User: The target is a thioesterase domain-containing protein from Actinomycetes, possibly just one domain of it: MPPDESATPTTTSRLRIRPRHCDAQAVVHASRYYEFFEDAFLDWLDDHMGGYRRLREEDALDLVIVASGCDYHGPARLDDELTIESLLQKRGRTSMTMRFTVRHGPDVVAIGHATYVAVRAGEPTPLPR

The starting design is a 69-residue minibinder: HPVERHVYLFLDGDGELVARVTLEIDEDGLPSIEVEFNPDYQMALRMVARLLEFLDDNDEFMADFFHRR

What site does it cover?

Expert: It covers a strand edge and the helical surface beside it. The binder's third strand pairs with the target's backbone from Val66 to Tyr72, while its first helix lies against target Ser31, Arg32 and Ile65. All structures and outcomes here are computed, with no binder made or measured. Each variant is built on the best design so far, the incumbent, and compared with it.

User: Binder Glu53, in the first helix, forms a salt bridge with target Arg32. Would the E53D variant be predicted to lose grip?

Expert: No, its predicted grip tightens greatly, and it becomes the incumbent. Asp53 keeps the salt bridge and adds a hydrogen bond to target Ser31. Elsewhere, binder Arg46 gains a backbone hydrogen bond to target Glu38, and binder His67 loses its bond to target Asp23. The shorter acid may fit better in this design, though the gain need not all be local.

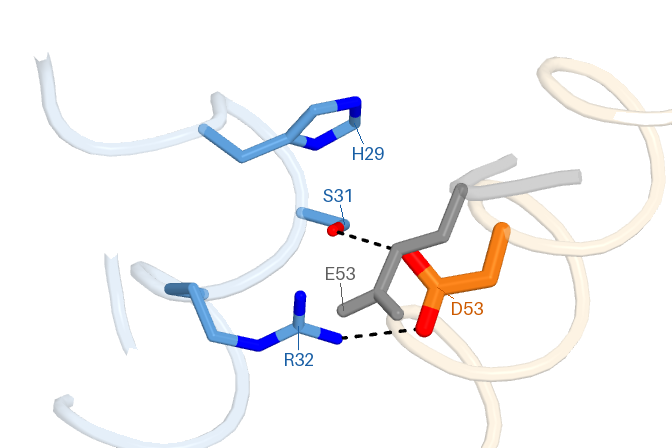
E53D, with the old side chain in gray, the new one in orange, and target His29, Ser31 and Arg32 in blue. These views use one predicted model apiece and draw its polar contacts as dashes; the text follows the consensus of the predictions, so the two can differ.

User: Binder Ile33, in the third strand, rests against target Tyr72, and its backbone bonds to target Tyr34 and Cys70. Will I33F let the modelled binder engage more strongly?

Expert: No, less strongly, by prediction. Phe33 keeps the backbone bonds but leans on target Tyr34 instead of Tyr72. Binder Leu45 picks up target Phe100 and Ala114, apparently without compensating. The ring probably suits this space less well than isoleucine does.

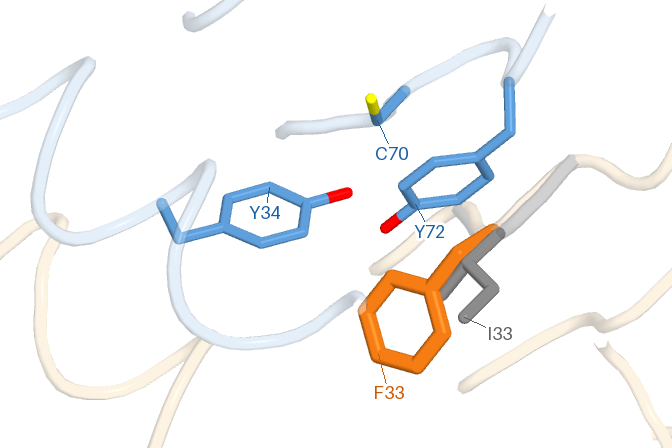
I33F beside target Tyr34, Cys70 and Tyr72.

User: Binder Pro31, on the same strand, touches target Tyr72 and pairs with its backbone. If we make P31Y, do we lose predicted affinity?

Expert: No, we gain predicted affinity, and the incumbent now carries E53D/P31Y. Tyr31 preserves those contacts and also reaches target Ala30. Binder Leu45 gains contact with target Ala114, while binder Leu30 leaves target His73. The ring plausibly helps by spanning the target's strand and helix.

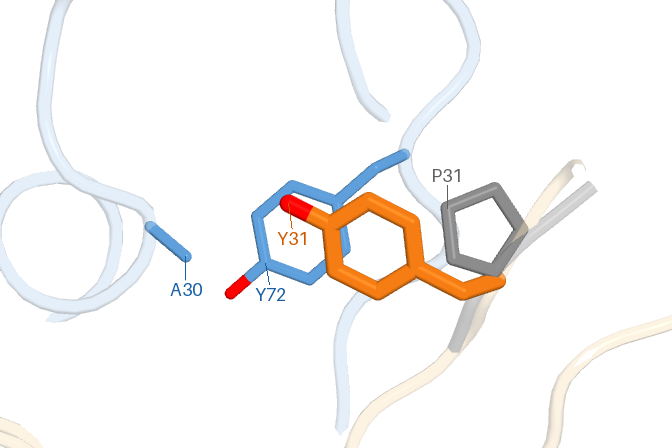
P31Y with target Ala30 and Tyr72.

User: Binder Asp56, in the first helix, only grazes target His29. Is D56H likely to harm binding?

Expert: Yes, it is predicted to be very harmful. His56 contacts target Asp23 and His29 and hydrogen-bonds to Asp23 and the Ala30 backbone, but the whole binder shifts. Although its third strand gains some packing, binder Gln42 and Leu45 come away from target Val64 and Phe37 respectively, and binder Met43 loses its backbone pairing with target Ile65. Those losses seem to outweigh the new contacts.

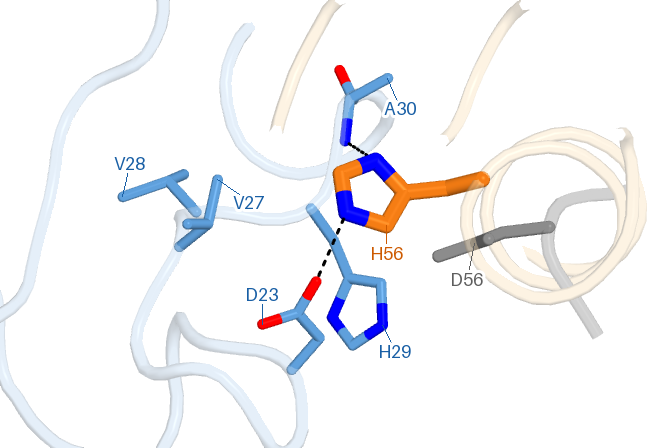
D56H near target Asp23, Val27, Val28, His29 and Ala30, with the old binder laid onto the new pose.

User: Binder Ile33 still sits against target Tyr72. Does I33Y make this a better binder in the predictions?

Expert: No, a far worse one is predicted. No reliable bound arrangement emerges, so Tyr33's contacts are unknown. Together with the phenylalanine result, this suggests that an aromatic ring is too bulky here.

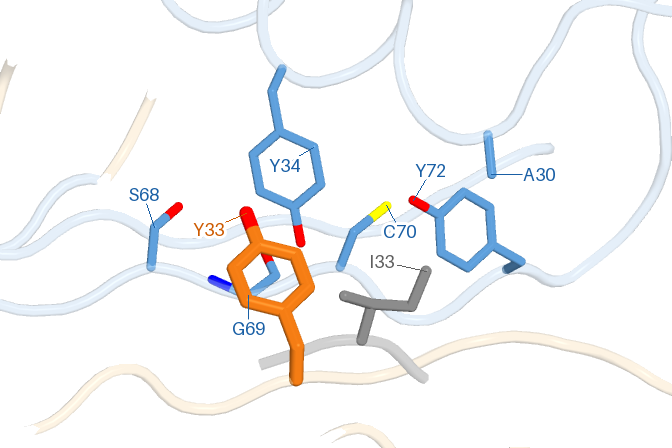
I33Y laid onto the earlier pose, among target Ala30, Tyr34, Ser68, Gly69, Cys70 and Tyr72.

User: Binder Phe37, further along the third strand, covers target Ile65 and Val66 and pairs with the Val66 backbone. Would the F37T variant be expected to lose grip?

Expert: Yes, its expected grip loosens sharply, and the binder cannot be placed with confidence. Threonine generally suits strands, but it is probably too small and polar to cover this hydrophobic patch.

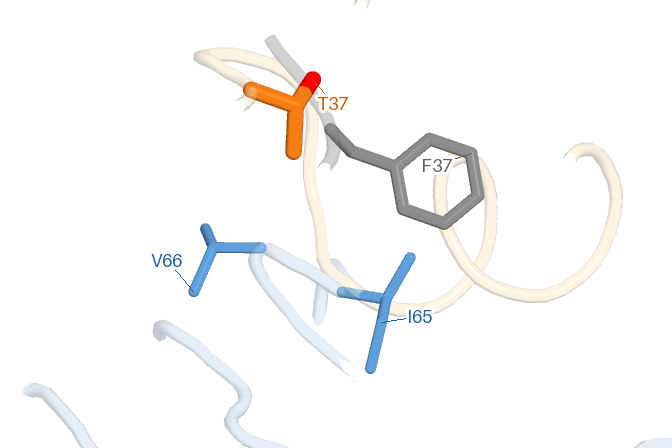
F37T laid onto the earlier pose, beside target Ile65 and Val66.

User: Binder Asp53 hydrogen-bonds to target Ser31 and pairs its charge with target Arg32. Will D53L give stronger computed engagement?

Expert: No, computed engagement is much weaker, with no dependable pose. Leucine's side chain can form neither a hydrogen bond nor a salt bridge, which likely makes it a poor partner for this polar spot.

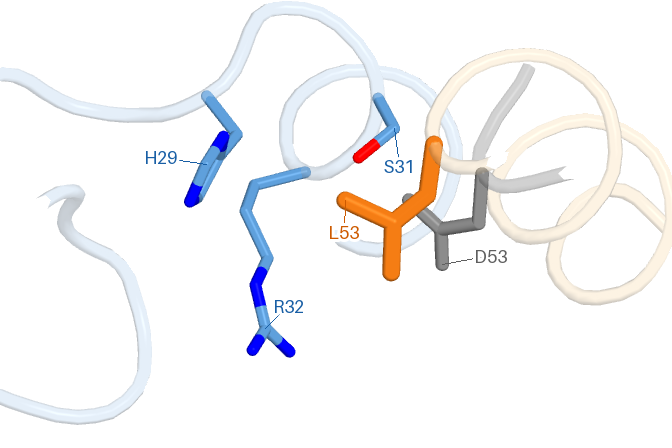
D53L near target His29, Ser31 and Arg32.

User: Binder Tyr31 lies against target Ala30 and Tyr72. If we make Y31D, does predicted affinity fall?

Expert: Yes, predicted affinity falls steeply, and the binder's placement becomes uncertain. Aspartate presumably gives up the ring's packing while putting a charge against a largely nonpolar surface.

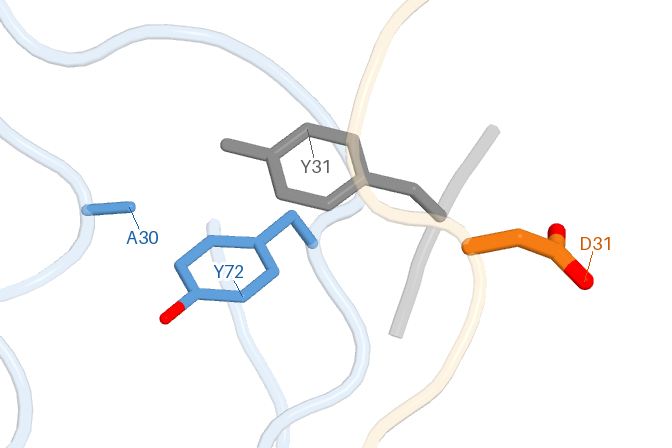
Y31D laid onto the earlier pose, with target Ala30 and Tyr72.

User: F37W enlarges the binder ring that covers target Ile65 and Val66. Is it likely to be harmful?

Expert: Yes, severe harm to binding is predicted. There is no trustworthy pose to inspect, but tryptophan may be too large to fit while the neighbouring backbones stay paired.

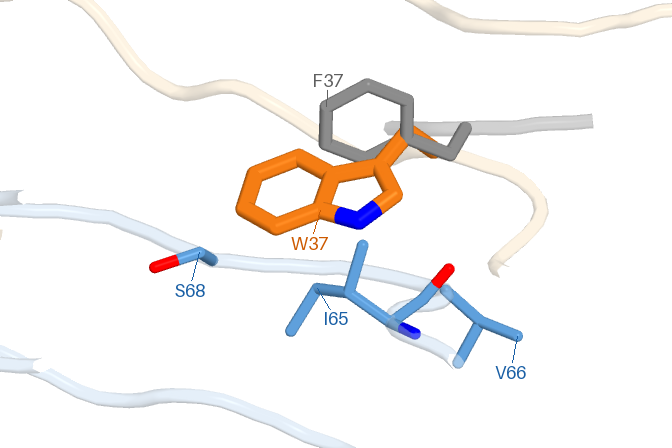
F37W laid onto the earlier pose, near target Ile65, Val66 and Ser68.

User: D53E restores glutamate where binder Asp53 meets target Ser31 and Arg32. Does that make a better binder, as modelled?

Expert: No, it is modelled as about the same, so the incumbent keeps Asp53. Glu53 retains the salt bridge, loses the Ser31 bond and approaches the like charge of target Glu35. Binder Leu45 also leaves target Ala114. Either acid appears to serve with binder Tyr31 present, and the contacts don't explain why the choice matters so much with Pro31.

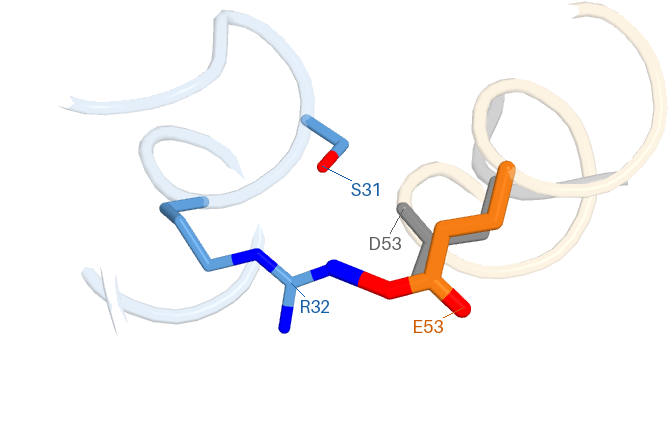
D53E beside target Ser31 and Arg32.

User: F37Y adds a hydroxyl to the binder ring lying on target Ile65 and Val66. Would that variant's predicted grip loosen?

Expert: Yes, it is predicted to loosen greatly. Tyr37 keeps the old contacts, adds packing with target Ala67 and Ser68, and hydrogen-bonds to Ser68. However, binder Met43 loses its backbone bond to target Ile65. Accommodating the hydroxyl may disturb the binder's adjoining loop, so richer contacts at the edited residue can mislead.

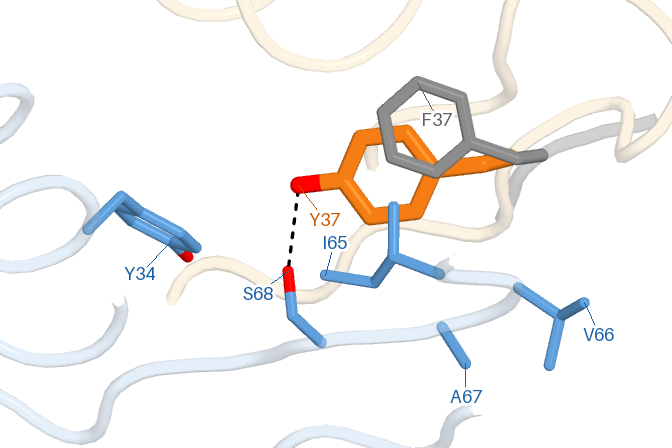
F37Y among target Tyr34, Ile65, Val66, Ala67 and Ser68.

User: D53Y puts a ring where binder Asp53 bonds to target Ser31 and Arg32. Is the binder expected to engage more strongly?

Expert: No, it is expected to engage far less strongly, and no convincing complex emerges. Tyrosine is much bulkier and uncharged, so its hydroxyl is probably no substitute for an acid facing arginine.

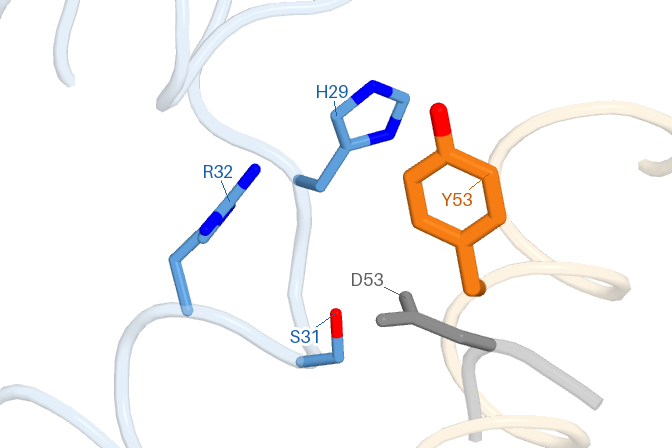
D53Y with target His29, Ser31 and Arg32.

User: And if D53S gives target Ser31 and Arg32 a small polar neighbour in place of that aspartate, do we lose computed affinity?

Expert: Yes, computed affinity drops a long way. Ser53 merely brushes target Ser31, with neither the hydrogen bond nor the salt bridge, and binder Leu45 loses target Ala114. Since a small residue also fares poorly, missing charge explains the results at this position better than bulk alone.

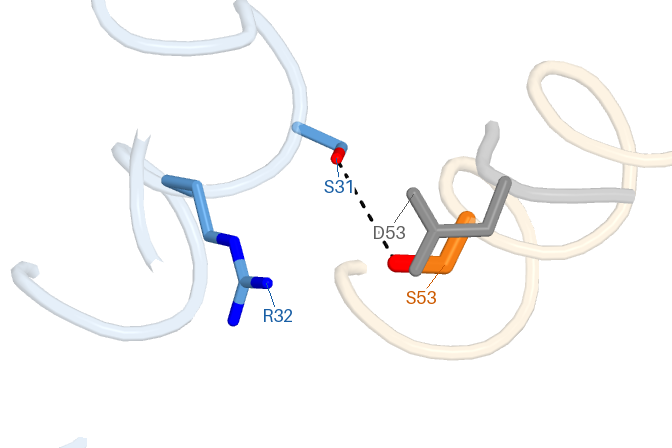
D53S next to target Ser31 and Arg32.

User: Binder Glu34, in the third strand, hydrogen-bonds to target His113 but sits near the like charge of target Asp71. Is E34K likely to harm binding?

Expert: Yes, the predicted harm is large. Lys34 only skims target Tyr34, Ser68 and Gly69, forming no salt bridge with Asp71 and no bond to His113. Losing the histidine contact seems to cost more than relieving the repulsion returns.

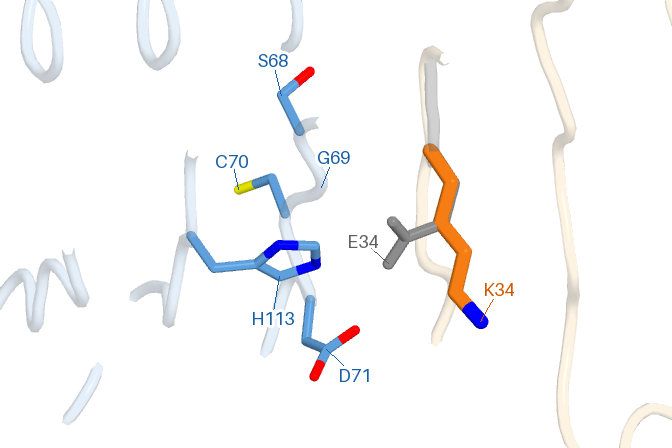
E34K near target Ser68, Gly69, Cys70, Asp71 and His113.

User: E34F swaps that same glutamate, bonded to target His113, for a nonpolar ring. Is a better binder predicted?

Expert: No, predicted binding is little different, and the incumbent stays. Phe34 rests against His113, so packing may stand in for the hydrogen bond. Binder Ser32 gains a hydrogen bond to target Asp71, as does binder Gln42 to the backbone of target Gly122. In exchange, binder Leu45 leaves target Phe37 and Ala114, and binder Arg46 loses its backbone bond to target Glu38.

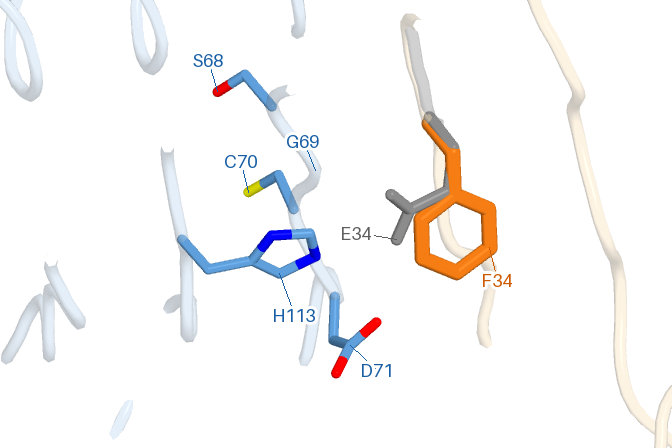
E34F with target Ser68, Gly69, Cys70, Asp71 and His113.

User: Binder Tyr31 spans target Ala30 and Tyr72. Would the Y31T variant lose grip in the predictions?

Expert: Yes, its predicted grip is far looser. Thr31 keeps the backbone pairing with Tyr72 but loses the side-chain packing. Binder Leu30 now meets target Tyr72, while binder Arg46 loses its backbone bond to target Glu38. Strand pairing alone appears insufficient here.

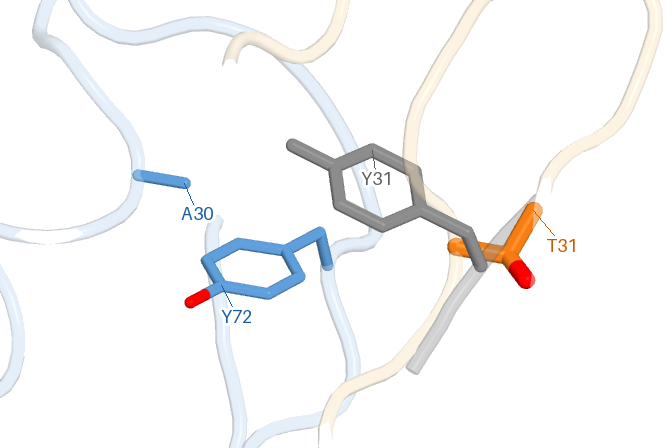
Y31T beside target Ala30 and Tyr72.

User: Will Y31R, with a long side chain replacing the ring against target Ala30 and Tyr72, strengthen modelled engagement?

Expert: No, modelled engagement weakens greatly. Arg31 likewise keeps only the backbone bond. Binder Leu30 again meets target Tyr72, and binder Phe66 loses target Ala30. A flexible, charged chain probably cannot replace the ring's broad packing surface.

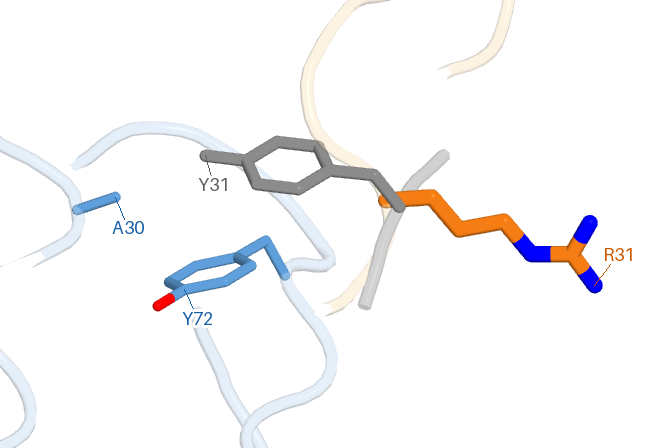
Y31R near target Ala30 and Tyr72.

User: Binder Ile33 shares target Tyr72 with binder Tyr31. Is I33F likely to be harmful now that this tyrosine is present?

Expert: Yes, it is predicted to be very harmful, and this time no credible pose emerges. The penalty is larger than with binder Pro31, perhaps because rings at binder positions 31 and 33 crowd the same face of the strand.

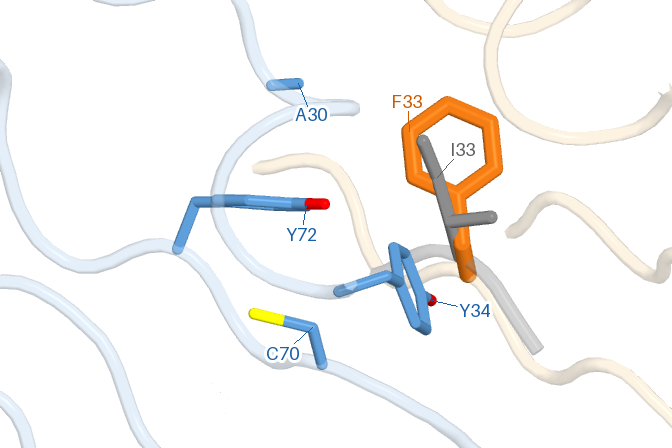
I33F among target Ala30, Tyr34, Cys70 and Tyr72.

User: E34D shortens the binder acid that bonds to target His113, near target Asp71. Do we lose predicted affinity?

Expert: Yes, predicted affinity falls heavily, leaving the binder's position unresolved. Aspartate may fall short of His113 while still repelling Asp71, and it is generally less comfortable in a strand.

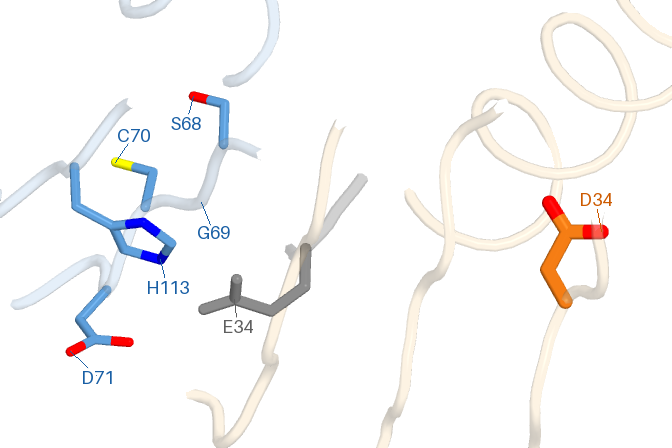
E34D laid onto the earlier pose, by target Ser68, Gly69, Cys70, Asp71 and His113.

User: Which design comes out best overall?

Expert: The E53D/P31Y variant, which has a confidently modelled interface and is predicted to bind far better than the start: HPVERHVYLFLDGDGELVARVTLEIDEDGLYSIEVEFNPDYQMALRMVARLLDFLDDNDEFMADFFHRR

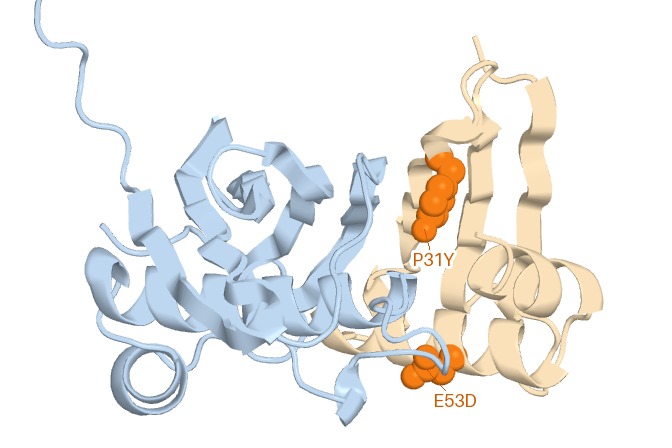
The whole final complex, with the target pale blue, the binder pale orange, and the side chains changed by E53D/P31Y as orange spheres.

User: What does this target want from a binder?

Expert: The predictions favor a binder strand paired with target Val66, Ser68, Cys70 and Tyr72, carrying closely fitted side chains. That means tyrosine at binder position 31 to span target Ala30 and Tyr72, isoleucine at 33, and phenylalanine at 37 over target Ile65 and Val66. Binder position 34 seems to need contact with target His113, which either glutamate or phenylalanine supplies.

On the binder's first helix, they favor an acid at 53 facing target Arg32, with aspartate and glutamate comparable once binder Tyr31 is present. Binder Met43 and Leu45 also hold target Ile65, through backbone pairing and packing respectively, though no variant probes them directly.

The predictions argue against uncharged residues at binder position 53, aromatic rings at 33, threonine or charged residues at 31, lysine or aspartate at 34, and even close relatives of phenylalanine at 37. They also disfavor new local contacts that come at the expense of the existing interface, as with binder His56 and Tyr37.